# A minibinder for a putative bacterial acetyltransferase

Target sequence: MHYREACLNDLPVLLALEQYIIETERPLDPLLKSEGARYYDLEALITHTDSVVMVAEENDEIIATGYAKICQSEPWYAHDYHTYLGFMYVAEQYRGQGLNQDMMTILKDWSQNKGIHHLYLEVYTDKAHAIRAYEKAGFTPHVLEMRLNLDD

Starting binder sequence: MKKAFIEAAAIRPFKDKNGKPRVRLFIFYKVEDKIREKVIELPAEEVSKEVIKEKLDEAKGDVEFDEENADKFLDKLVKKVKKRIEAFEEKAKQ

Backbone model:
Amino acid sequence: MHYREACLNDLPVLLALEQYIIETERPLDPLLKSEGARYYDLEALITHTDSVVMVAEENDEIIATGYAKICQSEPWYAHDYHTYLGFMYVAEQYRGQGLNQDMMTILKDWSQNKGIHHLYLEVYTDKAHAIRAYEKAGFTPHVLEMRLNLDD
Amino acid sequence: MKKAFIEAAAIRPFKDKNGKPRVRLFIFYKVEDKIREKVIELPAEEVSKEVIKEKLDEAKGDVEFDEENADKFLDKLVKKVKKRIEAFEEKAKQ
């Protein structure tokens, strides 16, 4: 198991993994486009100095991903900046082996090395296993987003 | 015609409105250092290297897939697709 920063040569694989995530989340989110959906600007996340994309490799195959991105916080918070985490993926056959916890540790360290101590992420309320993993890593619920479609 | 090299794929099995299994493939390929995407869809029972290659070649455009690259990639892809369809159908029984 080898953890490294992504590079631009990884983009086709990372784009495929992004589609994998979107397709697994589509049953949870009726608002997603039927086609053409994209979550991330992966090229920017790889190349910009205020972000990083980390990957785990096994046998020359990417089996886990995660990114961290420094964002400006809302003006009413005491912290001016926070780190946003996303693209948290682990290949199905490698789940339950602590890769998600390893990835979060790496991204926490990256954020600390940048001097940013507030970390945020979003997770679908129906992803109970993911929520438990984030809580185990030290995250707590903060704000719940609610929605209504008047055409229902 | 510009040469295209397949780099990665994502696989989504699903059932159509009649309950028949299908698969959607997201194919990512490189043309002159730019990454492009092709989405193809076919019935699960029609999954084969030949059918997938035919659907890739149906695209209007300025590209031709490199034969050796496509042959090797599709050999691996077909195996993964069949495995994912099998797993999908097993979960549907639960």

The site on the acetyltransferase was mostly helical, running from a hydrophobic patch (Leu11, Pro12, Val13, Leu15, Ala16) through Gln19 and Tyr20 to Glu23, Thr24 and Arg26. Target Ser34, Arg38 and Glu92 lay nearby. The 94-residue binder faced this surface with three strands and its second helix.

All structures and binding effects here were computed rather than measured, and may be mistaken. Each mutant was made from, and compared with, the working design, meaning the best one so far. Residues belong to the binder unless labelled as the target's.

## The first two strands and the second helix

Ala8→Met with Arg84→His was predicted to be strongly deleterious. Ala8 had rested against target Pro12 and Val13, and Arg84 against target Tyr20, but the mutant had no reliable binding mode. Methionine may have been too large for its space, although the two mutations were not separated.

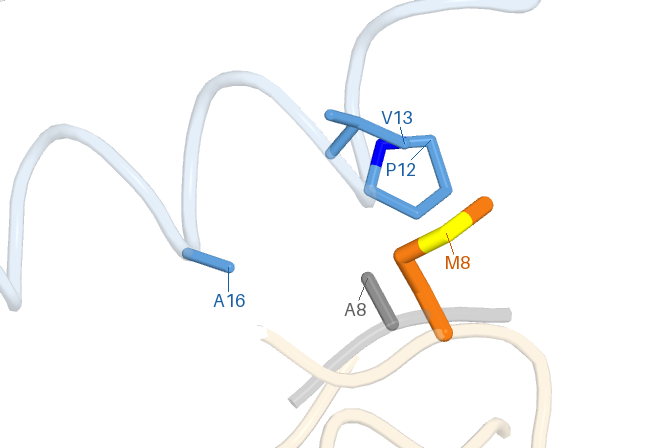
Ala8→Met near target Pro12, Val13 and Ala16, with the old side chain gray, the new one orange and target residues blue. Here and below, any dashes link polar atoms that lie close in one sampled model; the text follows the consensus of the predictions, so the two can differ.

Arg24→Lys with Gly61→Lys was predicted to be beneficial, and this became the working design. Position 24 kept its charge and traded a faint contact with target Glu23 for one with target Ser34. Position 61, in a loop, had no lasting target contact in either form. These contacts did not explain the gain.

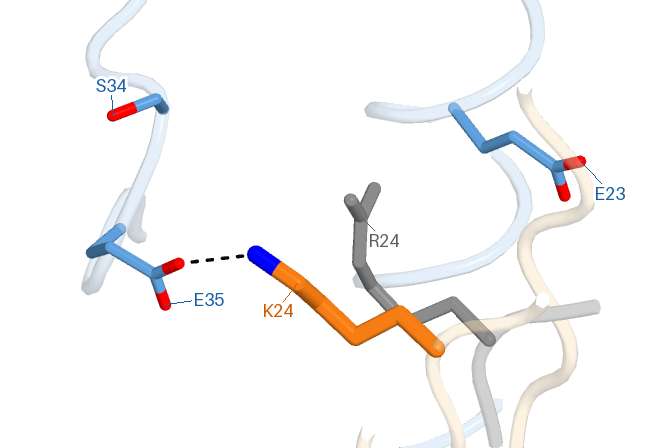
Arg24→Lys near target Glu23, Ser34 and Glu35.

The prediction for Glu89→Lys was neutral, and it was not kept. Neither side chain engaged the target from this spot on the second helix, which probably made the charge reversal unimportant.

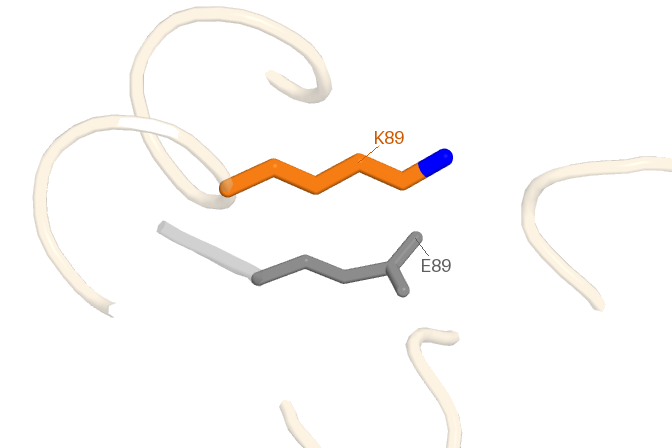
Glu89→Lys, with no target residue close enough to draw.

Ala9→Ser together with Lys24→Ser was predicted to be severely deleterious. The old residues had only brushed target Ala16 and Ser34, respectively, yet the mutant could not be placed with confidence. Such light contacts offered little explanation.

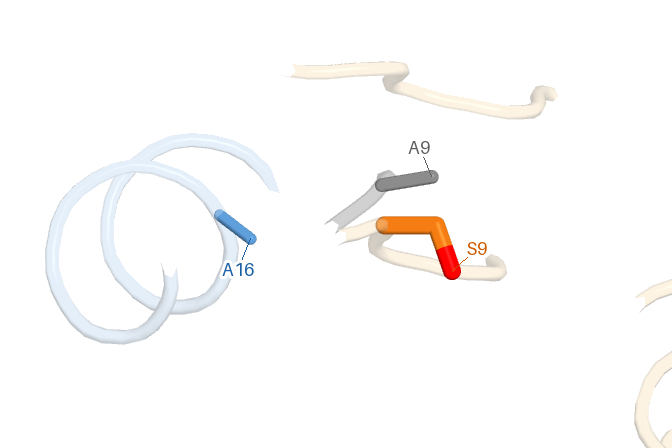
Ala9→Ser near target Ala16.

## The second and third strands and their surroundings

A strongly deleterious effect was predicted for Val23→Leu, Lys24→Arg and Phe26→Glu, which left no dependable complex. Val23 had made no lasting target contact, and Arg24 merely restored the starting residue. Suspicion therefore fell on position 26, where a carboxylate replaced a ring lying against target Gln19.

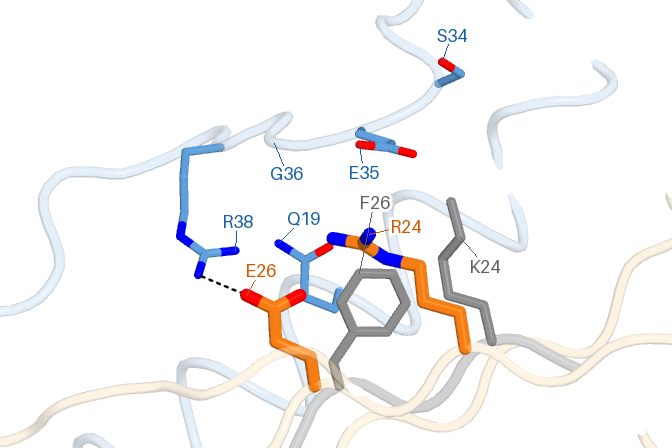
Phe26→Glu and Lys24→Arg near target Gln19, Ser34, Glu35 and Arg38.

Lys24→Asn with Glu37→Lys was predicted to be highly deleterious, and the binding mode became uncertain. Lys24 had only grazed target Ser34, whereas Glu37, on the third strand, had formed a salt bridge with target Arg38. Turning that attraction into repulsion was the likelier cause.

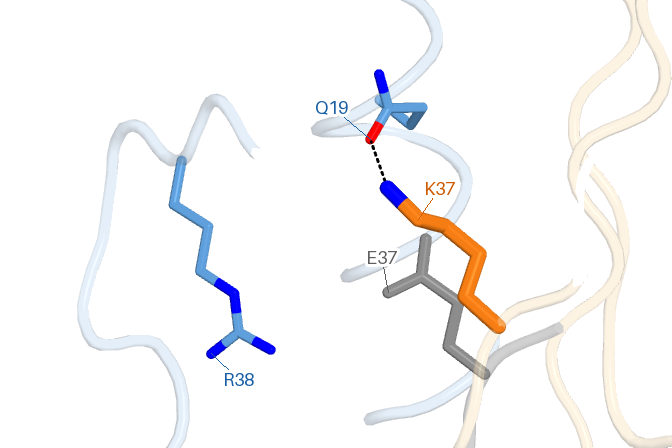
Glu37→Lys near target Gln19 and Arg38.

Arg84→Gly was predicted to be neutral and was not adopted. In the working design this helix residue only skimmed target Tyr20, and glycine gave up that contact. The arginine thus appeared dispensable.

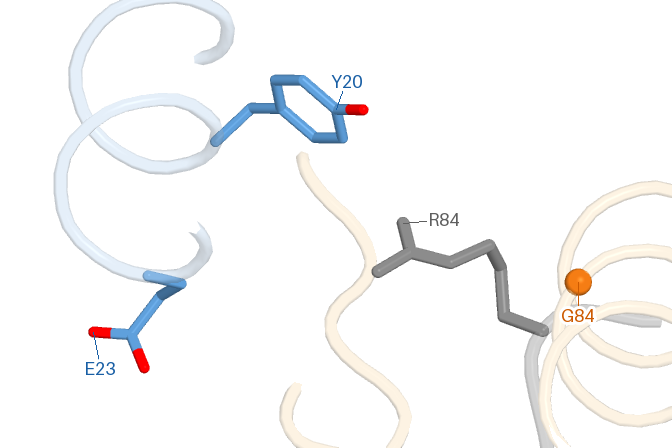
Arg84→Gly near target Tyr20 and Glu23.

Together, Glu7→Arg, Phe28→Met and Glu37→Ile were predicted to be strongly deleterious. Glu7 had touched target Pro12, Phe28 had covered target Pro12, Leu15, Ala16 and Gln19, and Glu37 had paired with target Arg38. No convincing complex remained, perhaps because a broad aromatic face and a salt bridge were removed at once.

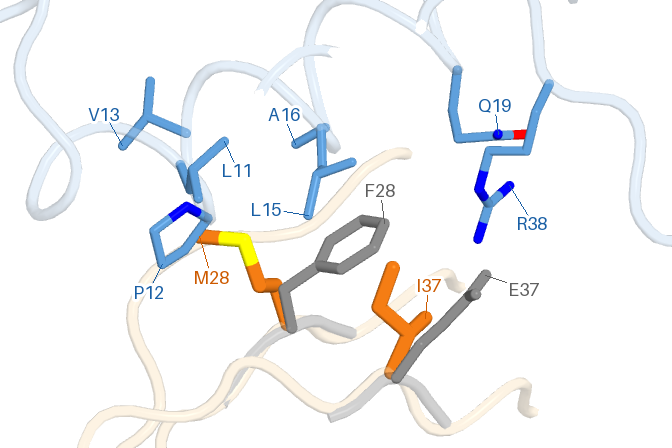
Phe28→Met and Glu37→Ile, laid onto the earlier design's pose, near target Pro12, Leu15, Ala16, Gln19 and Arg38.

## The sheet against the target helix

The combination of Ala8→Lys, Pro13→Tyr and Lys24→Leu was predicted to be very deleterious and gave no reliable placement. Pro13 and Lys24 had made little or no target contact. A long, charged side chain at position 8 plausibly fitted poorly against target Pro12 and Val13, though the other mutations may have contributed.

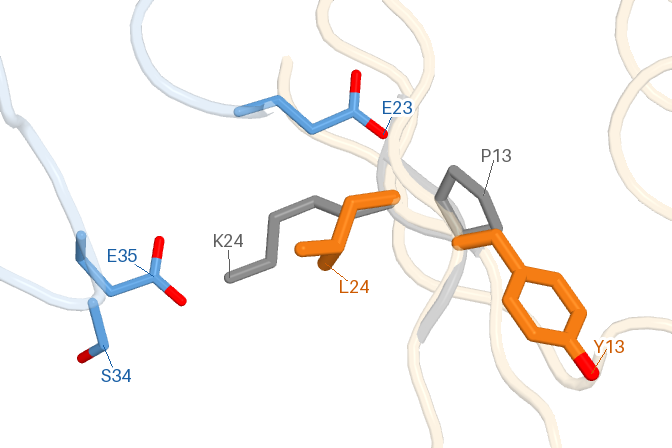
Lys24→Leu and Pro13→Tyr, laid onto the earlier design's pose, near target Glu23, Ser34 and Glu35.

For Ala10→Leu, Phe26→Asn and Glu37→Lys, the predicted effect was severely deleterious. The mutant enlarged the residue facing target Ala16, removed the ring on target Gln19 and reversed the charge opposite target Arg38. Any of these could have caused the loss of a well-defined complex.

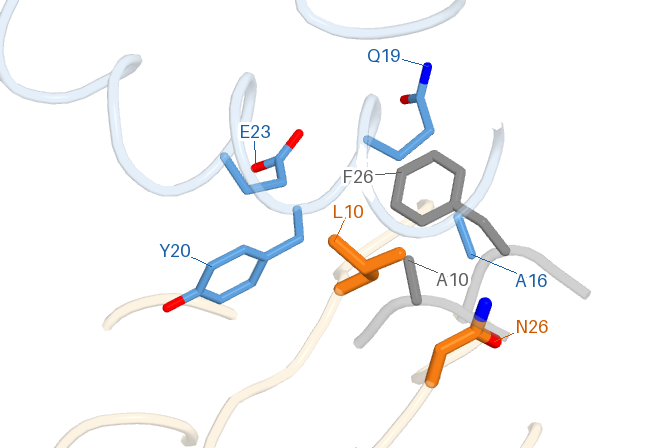
Ala10→Leu and Phe26→Asn near target Ala16, Gln19, Tyr20 and Glu23.

Ala8→His alone was predicted to be strongly deleterious. Alanine had nestled against target Pro12 and Val13, while histidine gave no credible binding mode. With the earlier methionine and lysine mutants, this suggested room for only a small side chain.

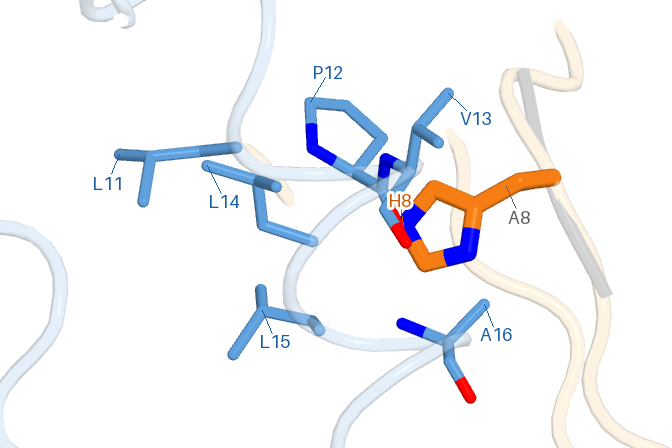
Ala8→His, laid onto the earlier design's pose, near target Leu11, Pro12, Val13 and Ala16.

Phe28→Tyr with Glu37→Phe was predicted to be highly deleterious, leaving the complex unresolved. Tyrosine retained the ring that had covered target Pro12, Leu15, Ala16 and Gln19. Phenylalanine, however, could not form the salt bridge to target Arg38, making position 37 the stronger suspect.

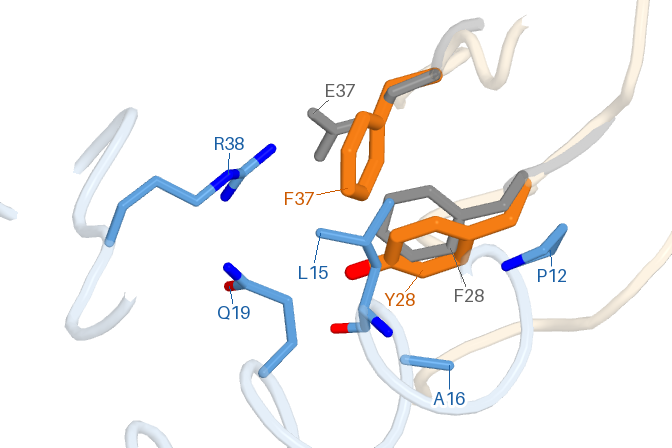
Phe28→Tyr and Glu37→Phe, laid onto the earlier design's pose, near target Pro12, Leu15, Ala16, Gln19 and Arg38.

Ile11→Asn with Lys30→Ala was predicted to be deleterious. Asn11 gained a faint contact with target Tyr20, and Lys24 a hydrogen bond to the backbone of target Ser34. However, Ala30 lost the lysine's contact with target Pro12, Phe28 also left that proline, and Ile35 came away from target Leu11 and Leu15. Looser hydrophobic packing probably outweighed the gains.

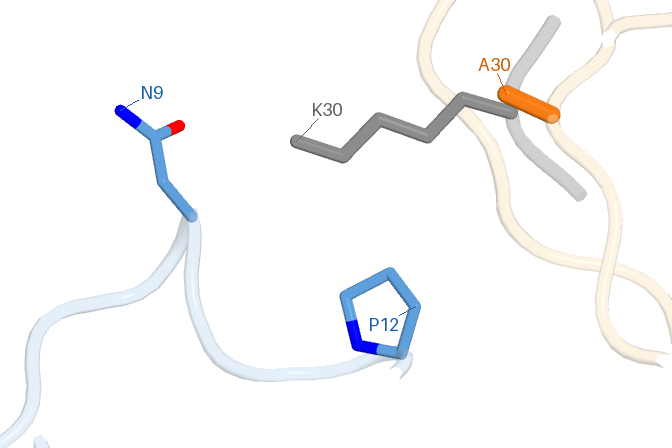
Lys30→Ala near target Asn9 and Pro12.

Pairing Ala10→Lys with Phe26→Gln was predicted to be strongly deleterious. The old residues had sat against target Ala16 and Gln19, respectively, and their polar replacements gave no dependable complex. Crowding at position 10, loss of the ring at 26, or both may have been responsible.

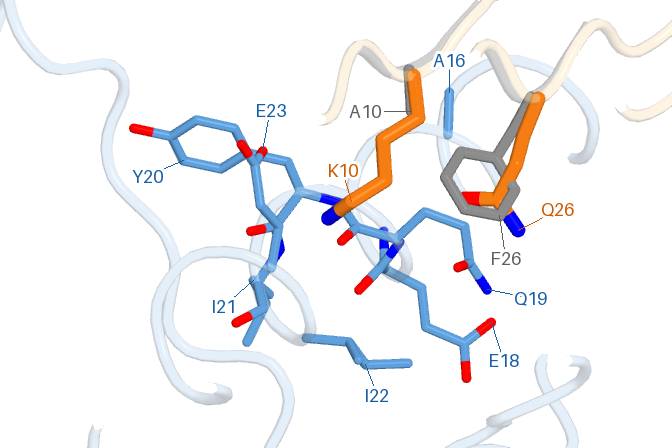
Ala10→Lys and Phe26→Gln, laid onto the earlier design's pose, near target Ala16, Gln19, Tyr20 and Glu23.

## The ends of the site and the surrounding scaffold

Arg12→Phe was predicted to be beneficial and was carried into the working design. On the first strand, arginine had lain against target Glu23, close to the like charge of target Arg26. Phenylalanine spread across target Tyr20, Glu23 and Thr24, while Lys24 formed a salt bridge with target Glu23, although it too came near target Arg26. The broader packing offered a likely explanation.

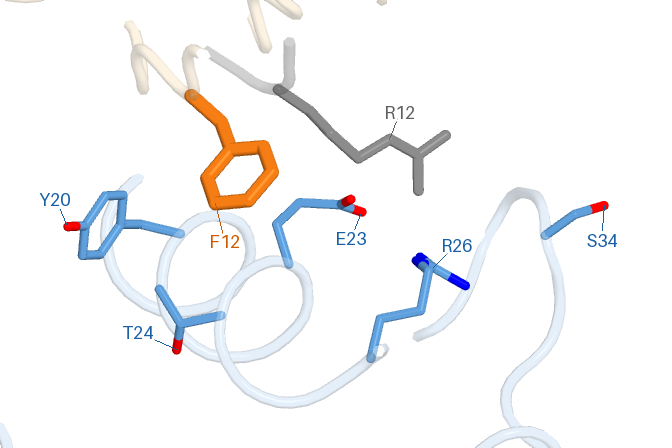
Arg12→Phe near target Tyr20, Glu23, Thr24 and Arg26.

Glu7→Arg with Phe28→Tyr was predicted to be neutral and was left out. Arg7 still touched target Pro12. Tyr28 kept target Leu15 and Ala16, exchanged target Gln19 for Pro12 and hydrogen-bonded to target Arg38. Lys24 lost both its salt bridge and its proximity to target Arg26. This tolerance suggested that the accompanying mutations had harmed the earlier Arg7 and Tyr28 mutants, although the working design had since changed.

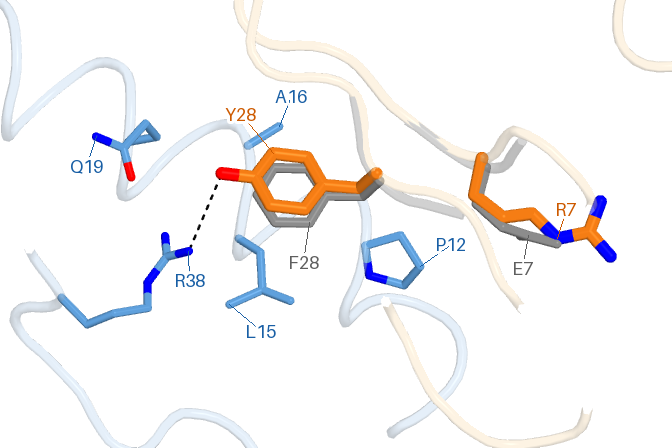
Phe28→Tyr and Glu7→Arg near target Pro12, Leu15, Ala16, Gln19 and Arg38.

The set Glu7→Tyr, Phe12→Leu and Lys30→His was predicted to be severely deleterious, with no trustworthy binding mode. It removed the ring on target Tyr20, Glu23 and Thr24 and put rings at positions 7 and 30, beside target Pro12. Since earlier designs had bound in the models without Phe12, its loss may not have been the whole cause.

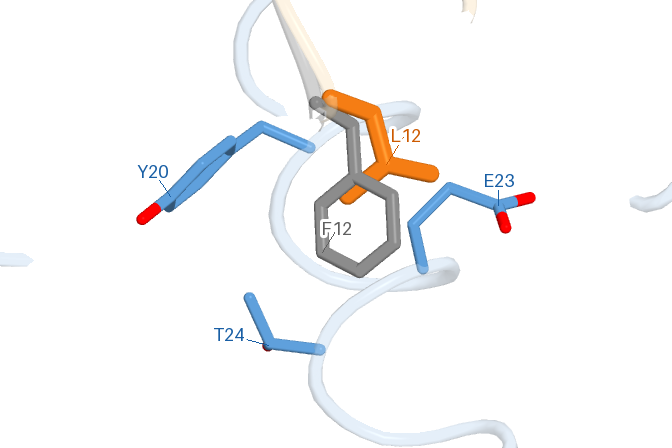
Phe12→Leu, laid onto the earlier design's pose, near target Tyr20, Glu23 and Thr24.

A beneficial effect was predicted for Lys3→Ile, Lys20→Asn and Val81→Ser, and all were kept. These positions, on the first strand, second strand and second helix, made no lasting target contact before or after. The contacts therefore left the gain unexplained.

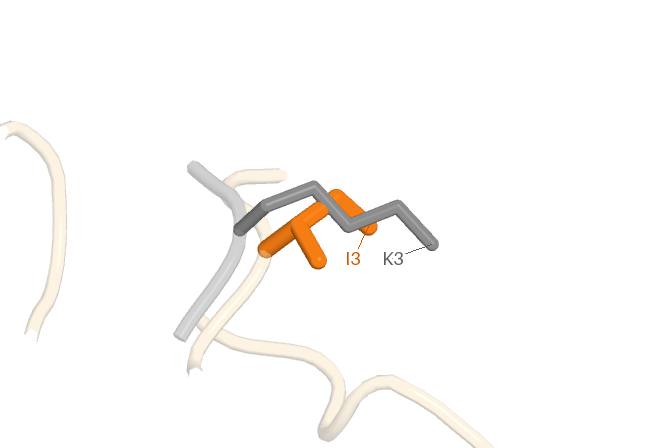
Lys3→Ile, with no target residue close enough to draw.

## The final design

The best design carried Lys3→Ile, Arg12→Phe, Lys20→Asn, Arg24→Lys, Gly61→Lys and Val81→Ser. It had a confidently modelled interface and was predicted to be far better than the start.

Final binder sequence: MKIAFIEAAAIFPFKDKNGNPRVKLFIFYKVEDKIREKVIELPAEEVSKEVIKEKLDEAKKDVEFDEENADKFLDKLVKKSKKRIEAFEEKAKQ

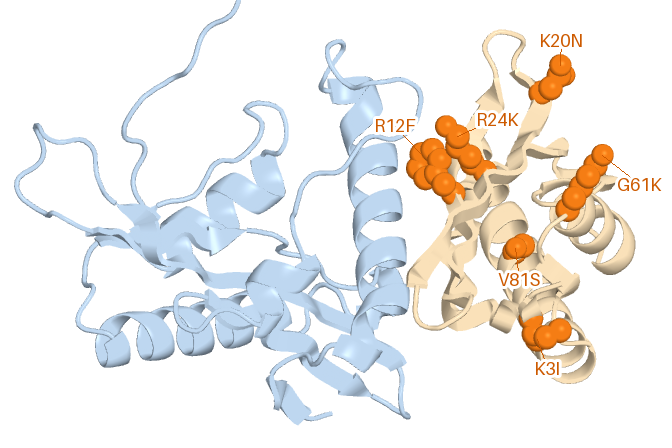
The final complex, with the target pale blue, the binder pale orange and side chains that differ from the start as orange spheres.

## What the target wants from a binder

The predictions favored small residues where the sheet met the target helix: Ala8 against target Pro12 and Val13 and, less certainly, Ala10 against target Ala16. Larger hydrophobic residues surrounded them. Phe12 covered target Tyr20, Glu23 and Thr24, Phe26 lay on target Gln19 and Glu23, Phe28 on target Leu15, Ala16 and Gln19, and Ile35 on target Leu11, Pro12 and Leu15. Tyrosine at 28 was tolerated alongside Arg7.

Complementary charges lined the edges, with Glu37 opposite target Arg38, Lys24 opposite target Glu23 and Lys91, never varied, opposite target Glu92. Positions 84 and 89 accepted the single changes tried.

Above all, the predictions argued against bulk at position 8. They also disfavored larger residues at 10, polar residues at 26 and loss of the acid at 37, although those mutations were only tested in combination with others.